Minibinder edits against a DUF2958 domain-containing protein

The surface covered by the binder is made mostly of loops, rich in phenylalanine and proline, with a few polar side chains among them. It belongs to the DUF2958 domain-containing protein of Chitinophagaceae bacterium IBVUCB1. All structures and binding outcomes here are computed predictions, not measurements.

Target sequence: MTLFTEQQYQKLLENGKPENRDKNHAPVAHLTLPGTACEWLVSELDPEDVHIAFGLCDLGQGFPELGYIDLNELQRIKIGIFGFTVFNNPLFVPKYKMSVYAEAARNASQITRDEVLLEQAHQKLLKQNQRDLKL

Starting binder, 80 residues: LNGLDPDREYLLLIIEFDKNGKVLEMMPALVKPDQLEKYLQLPEVQAIRENGGKVVVADVDGMNNDEIADVAKEKVEEVQ

Folding the sequences together gives this model.
Amino acid sequence: MTLFTEQQYQKLLENGKPENRDKNHAPVAHLTLPGTACEWLVSELDPEDVHIAFGLCDLGQGFPELGYIDLNELQRIKIGIFGFTVFNNPLFVPKYKMSVYAEAARNASQITRDEVLLEQAHQKLLKQNQRDLKL
Amino acid sequence: LNGLDPDREYLLLIIEFDKNGKVLEMMPALVKPDQLEKYLQLPEVQAIRENGGKVVVADVDGMNNDEIADVAKEKVEEVQ
């Protein structure tokens, strides 16, 4: 049993191909750890090692960061006597590219799916790109 | 909560609504009944329920992620 739906898994592999690796992909899957503030937005799998993912990681300490995710380590997490484990949010719908989610998370010191905060981050990134191009 | 089989897994959705009744946020989890009771006692979950949030529970024992996703979408549509 994989952590992802079949559709998510195929998209993650496609995004992780060498020819696609440098692109700014939308997140594909939203993983949570119930009872905690830990979340992950995953956009890519390494096709040569499908246990390694890439995405935005929030461990609840105020420092969300893009990075590689060891899915084997992630799936071994169990919280307290309740036995909660990482769960794939089946209702996640990406609305922006990962760079927007990362900027919004930096601004909020946590991953956010709030559309107002995401749009504000999106506009901020657009203005930065316009200033850079004027040079 | 009555009638849940302690040996089966359930999909738990904790749903927040905005002032217009639109879904604002959802907190999904896969739980057994004893985990469900403890999860509902978390202060953050109690606060959501006190502010008009809903708790949805569905039997998903033995289902894979694709099947669970279908159940979750169906349940959300029922509350919207």

In the starting model, the binder's second strand lies against target P34, F84, F87 and N89 to L91, and forms a salt bridge with target R113. Its first helix meets target F82 and F84, while its third helix spans the target's N-terminal segment and the P90–L91 pair. Edits always refer to the binder. Each candidate is made from and compared with the reference, the best design so far.

1. L13Q with Y39E ranks worse than the starting design. Binder L13, on strand 1, rests against target L91, and binder Y39, on helix 1, against target P34 and F84. The candidate has no reliable pose. Both edits put polar groups where nonpolar surfaces met, and either could be responsible.

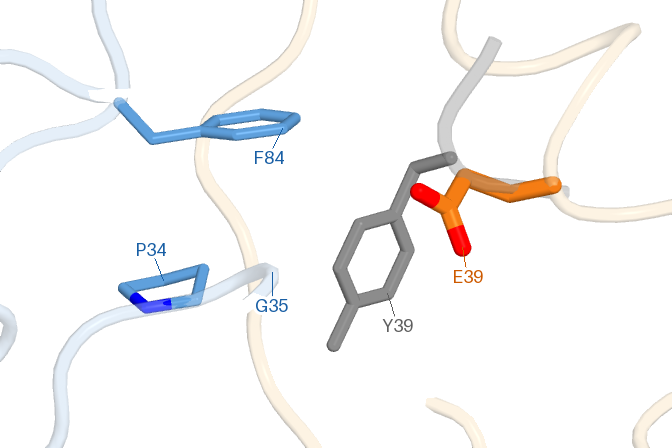
Y39E near target P34, G35 and F84, with the old side chain gray, the new one orange and target residues blue. Each close-up shows one of several predicted models, with close polar atoms joined by dashes; a bond that most other predictions lack is treated as absent in the text.

2. With A29G and A69G, the modelled interface deteriorates. Binder A29, on strand 2, contacts target P34, while binder A69, on helix 3, only grazes target T5 and P90. No dependable pose remains. Glycine removes a methyl group and loosens the backbone, which could matter at either site.

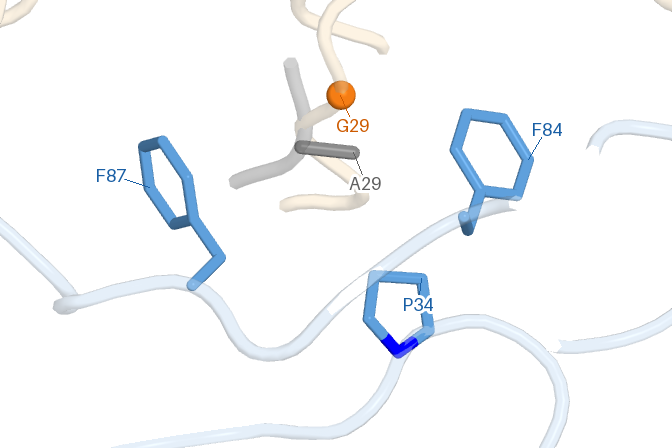
A29G beside target P34, F84 and F87.

3. N65Q ranks better and becomes the reference. On helix 3, the asparagine hydrogen-bonds to the backbone of target T2 and L3 and lies against target F4 and T5. Glutamine, one methylene longer, keeps that packing but loses the hydrogen bonds, so the contacts do not explain the gain.

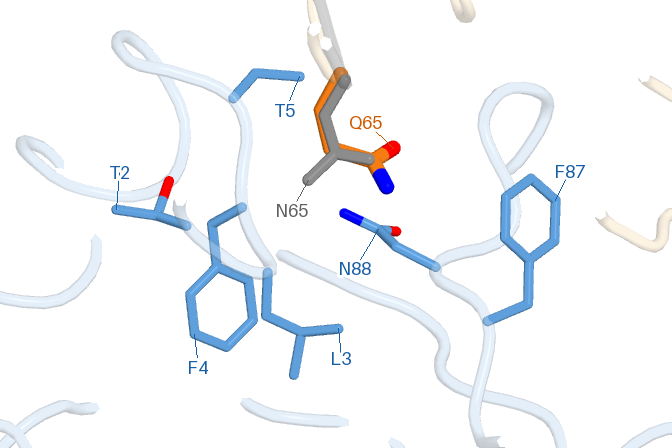
N65Q among target T2, L3, F4, T5, F87 and N88.

4. P28Q ranks far worse. The proline, on strand 2, nestles against target F87, N89 and P90, whereas the glutamine version cannot be placed with confidence. A compact, rigid ring probably fits this largely nonpolar spot better than a flexible amide.

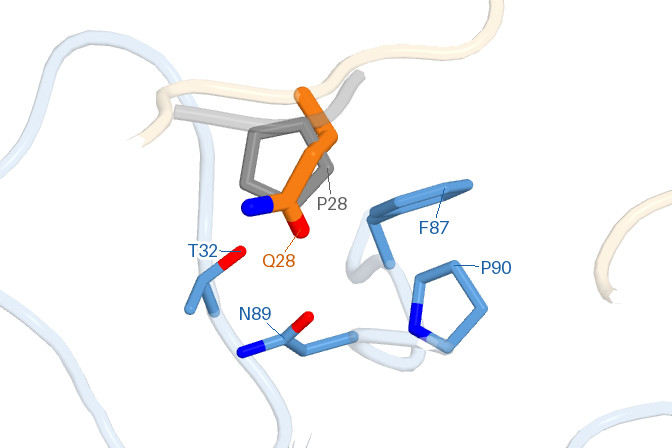
P28Q near target T32, F87, N89 and P90.

5. Pairing P28Q with R49Y also ranks worse. Binder R49, on helix 2, has no consistent contact with the target, and the pose is again uncertain. Losing the proline's fit against target F87, N89 and P90 is the likely cause, since that edit is harmful alone.

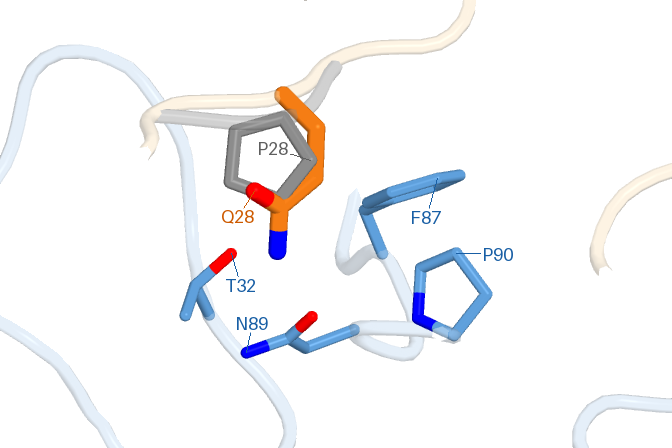
P28Q with target T32, F87, N89 and P90 around it.

6. R49Y with K73R leaves the ranking essentially unchanged, and the reference stays. Binder position 49 makes no lasting target contact as either residue. On helix 3, lysine brushes target L91, and arginine, with the same charge, brushes target P90 and L91. Both positions appear peripheral.

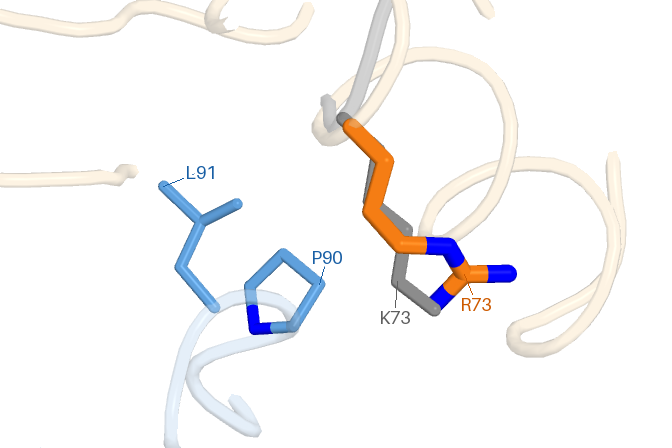
K73R beside target P90 and L91.

7. K38W with D66S ranks about level with the reference and is not kept. On helix 1, tryptophan extends the lysine's contact with target F82 to target G35 and F84. On helix 3, aspartate lies against target T5 and hydrogen-bonds to the backbone of target E6, while serine only skims T5. Binder A69 gains contact with target P90, and binder Q65 loses target F4. The gains and losses may cancel.

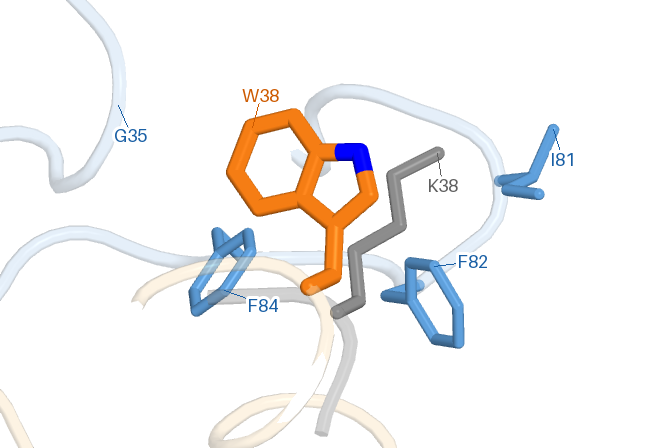
K38W near target G35, I81, F82 and F84.

8. L13W with I68Q makes the modelled interface deteriorate sharply. In the reference, binder L13 only just reaches target L91, and binder I68, on helix 3, only just reaches target F87. Such light contacts hardly explain why the candidate has no trustworthy pose. A bulky ring at one site or a polar group at the other may disturb the binder's own packing.

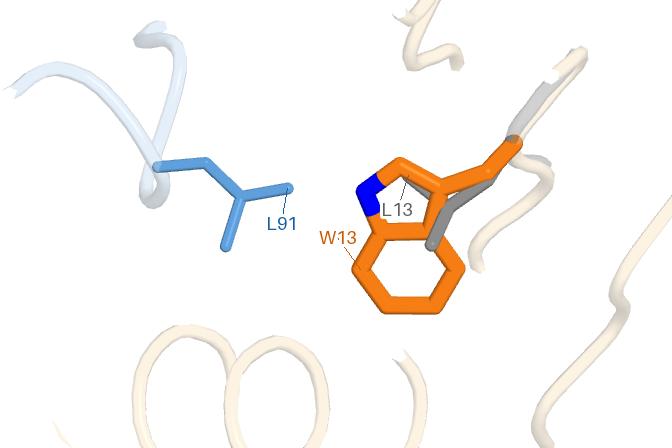
L13W next to target L91.

9. With L13I and D34Y, the modelled interface improves greatly, and this candidate becomes the reference. Isoleucine, whose branched shape suits a strand, settles against target L91, which leucine only grazed. On helix 1, an aspartate without steady target contact gives way to a tyrosine that lies against target F82 and hydrogen-bonds to its backbone. Binder P28 also gains target L91 and binder L42 gains target G35, while binder A29 eases away from target P34. Either edit could contribute.

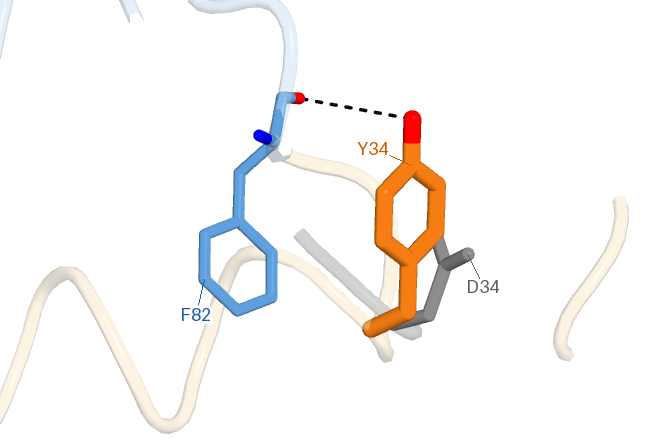
D34Y next to target F82.

10. D66Y ranks far worse. The aspartate sits against target T5 and bonds to the backbone of target E6, but with tyrosine no convincing pose is found. Because serine was tolerated here alongside K38W, the ring's bulk is a likelier problem than the missing hydrogen bond alone.

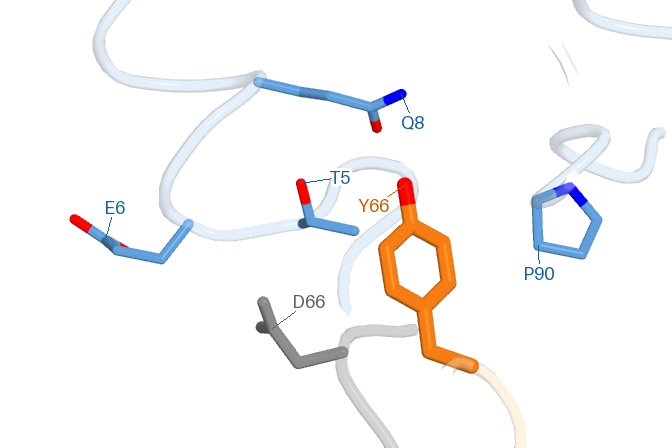
D66Y, laid onto the earlier design's pose, near target T5, E6, Q8 and P90.

11. Combining I13L with K73R causes a large deterioration in the modelled interface. Leucine at binder position 13 slips back to a marginal contact with target L91, and arginine at 73 remains at the fringe. K73R made little apparent difference in candidate 6, so suspicion falls on the loss of isoleucine. Side chains of equal size need not pack equally well.

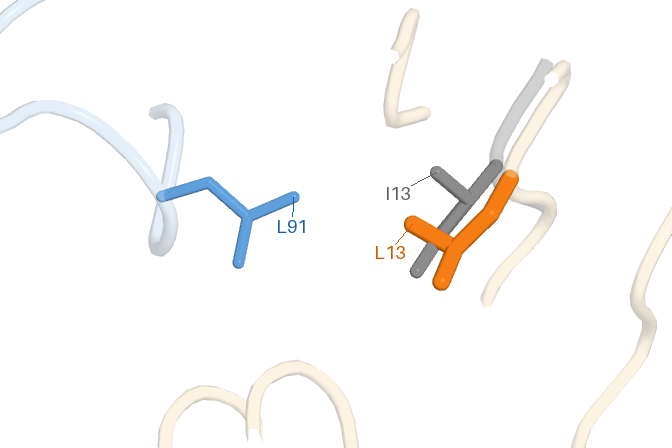
I13L beside target L91.

12. V31S with Y34W ranks worse. On strand 2, serine makes more contact with target F84 than valine does. Tryptophan, however, loses the tyrosine's packing and backbone hydrogen bond at target F82, only brushing target I81 and F82. Binder A29 regains target P34, and binder P28 loses target L91. A poorer ring fit or a polar serine beside a phenylalanine could each account for the decline.

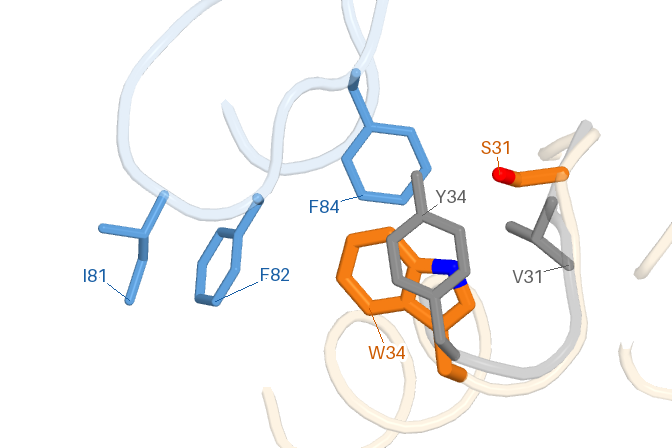
Y34W and V31S near target I81, F82 and F84.

13. I13L with P28Q ranks far below the reference. Leucine makes no steady target contact. Glutamine keeps target F87 and hydrogen-bonds to target N89, but gives up the proline's packing on target N89, P90 and L91. Elsewhere, binder A29, V31 and K73 gain contacts, while binder L42 and V76 lose theirs and binder Y34 loses its hydrogen bond. The new polar bond seems a poor trade for nonpolar packing around target L91.

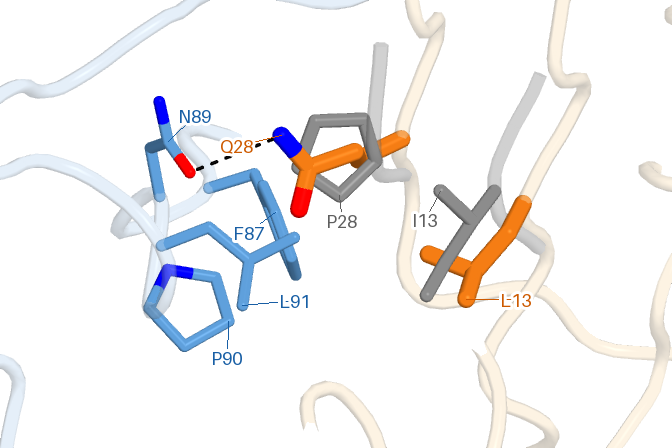
P28Q and I13L near target F87, N89, P90 and L91.

14. V31I with V76L makes little difference to the ranking, so neither is carried forward. Isoleucine at binder position 31 firms up a faint contact with target F84. On helix 3, leucine only grazes target L91, against which valine sits closely. These modest changes may offset each other.

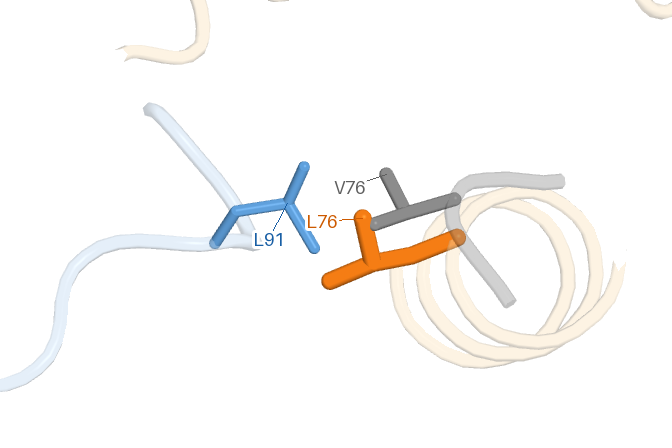
V76L next to target L91.

15. A29L with L42V improves the modelled interface and gives a new reference. Alanine only skims target P34 and F87, whereas the longer leucine packs against target P34 and F84. Binder position 42, in a loop, moves from target G35 to F82. Binder V31 gains target F84, binder Y39 trades target P34 for F82, and binder Y34 loses both its packing and its hydrogen bond at F82. Fuller nonpolar coverage of the two phenylalanines may explain the gain, though the edits are not tested separately.

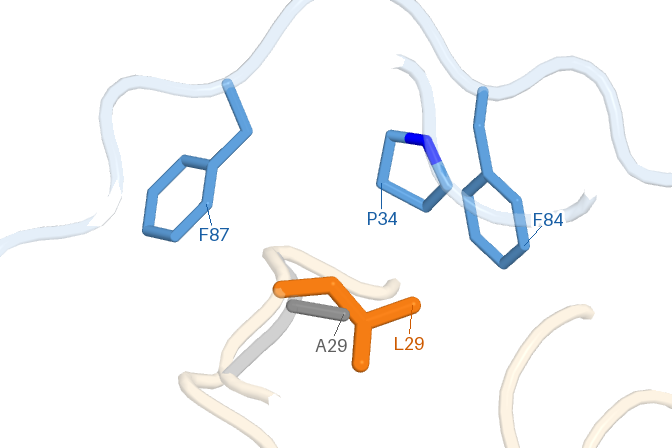
A29L among target P34, F84 and F87.

16. Q65L with A69P ranks far worse. In this reference, binder Q65 lies against target F4, T5 and N88 and hydrogen-bonds to the N88 backbone, while binder A69 lightly touches target T5 and P90. The candidate has no reliable pose. Leucine's side chain cannot make that bond, and proline may distort helix 3, so either could be at fault.

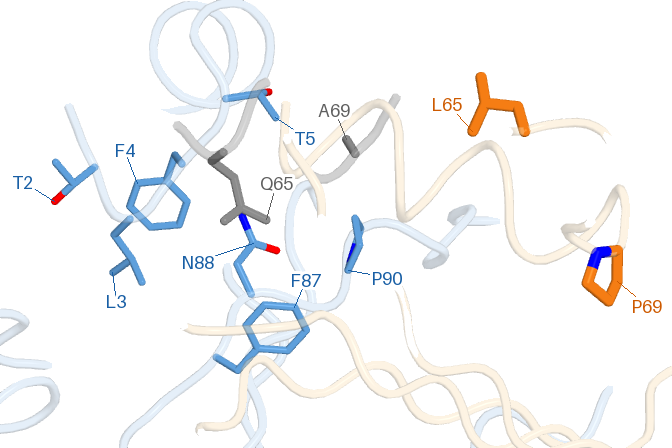
Q65L and A69P, laid onto the earlier design's pose, near target T2, L3, F4, T5, F87, N88 and P90.

The best design overall is candidate 15, carrying L13I, A29L, D34Y, L42V and N65Q. It ranks far better than the start, and its interface is predicted with confidence.

Final binder: LNGLDPDREYLLIIIEFDKNGKVLEMMPLLVKPYQLEKYLQVPEVQAIRENGGKVVVADVDGMNQDEIADVAKEKVEEVQ

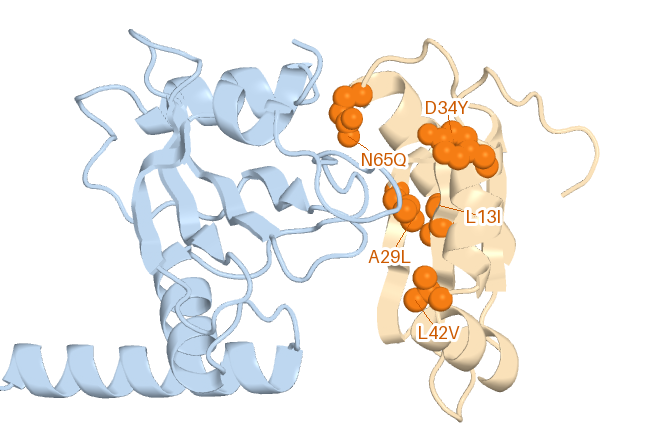
The final complex, with the target pale blue, the binder pale orange and side chains that differ from the start as orange spheres.

Against this target, the predictions favor closely fitted nonpolar side chains over two patches. Around target F87, P90 and L91, they favor proline at binder position 28 and probably isoleucine at 13, supported by binder M26, L30, A72 and V76. Around target P34, F82 and F84, they favor binder L29 and V42 as a pair, alongside binder V31, K38 and Y39. Binder Y34 arrives in an improving pair, but its contacts do not persist, so its role is uncertain.

Polar side chains complete the modelled interface. Glutamine is favored over asparagine at binder position 65, by target F4, T5 and N88, and a small polar residue suits 66, by target T5 and E6. Binder E25 pairs with target R113 and Q35 bonds to the target F82 backbone, though neither is tested by an edit.

The predictions argue most directly against glutamine at binder position 28 and tyrosine at 66. On the weaker evidence of paired edits, they also disfavor leucine, glutamine or tryptophan at 13, glycine at 29, glutamate at 39, leucine at 65, and glycine or proline at 69.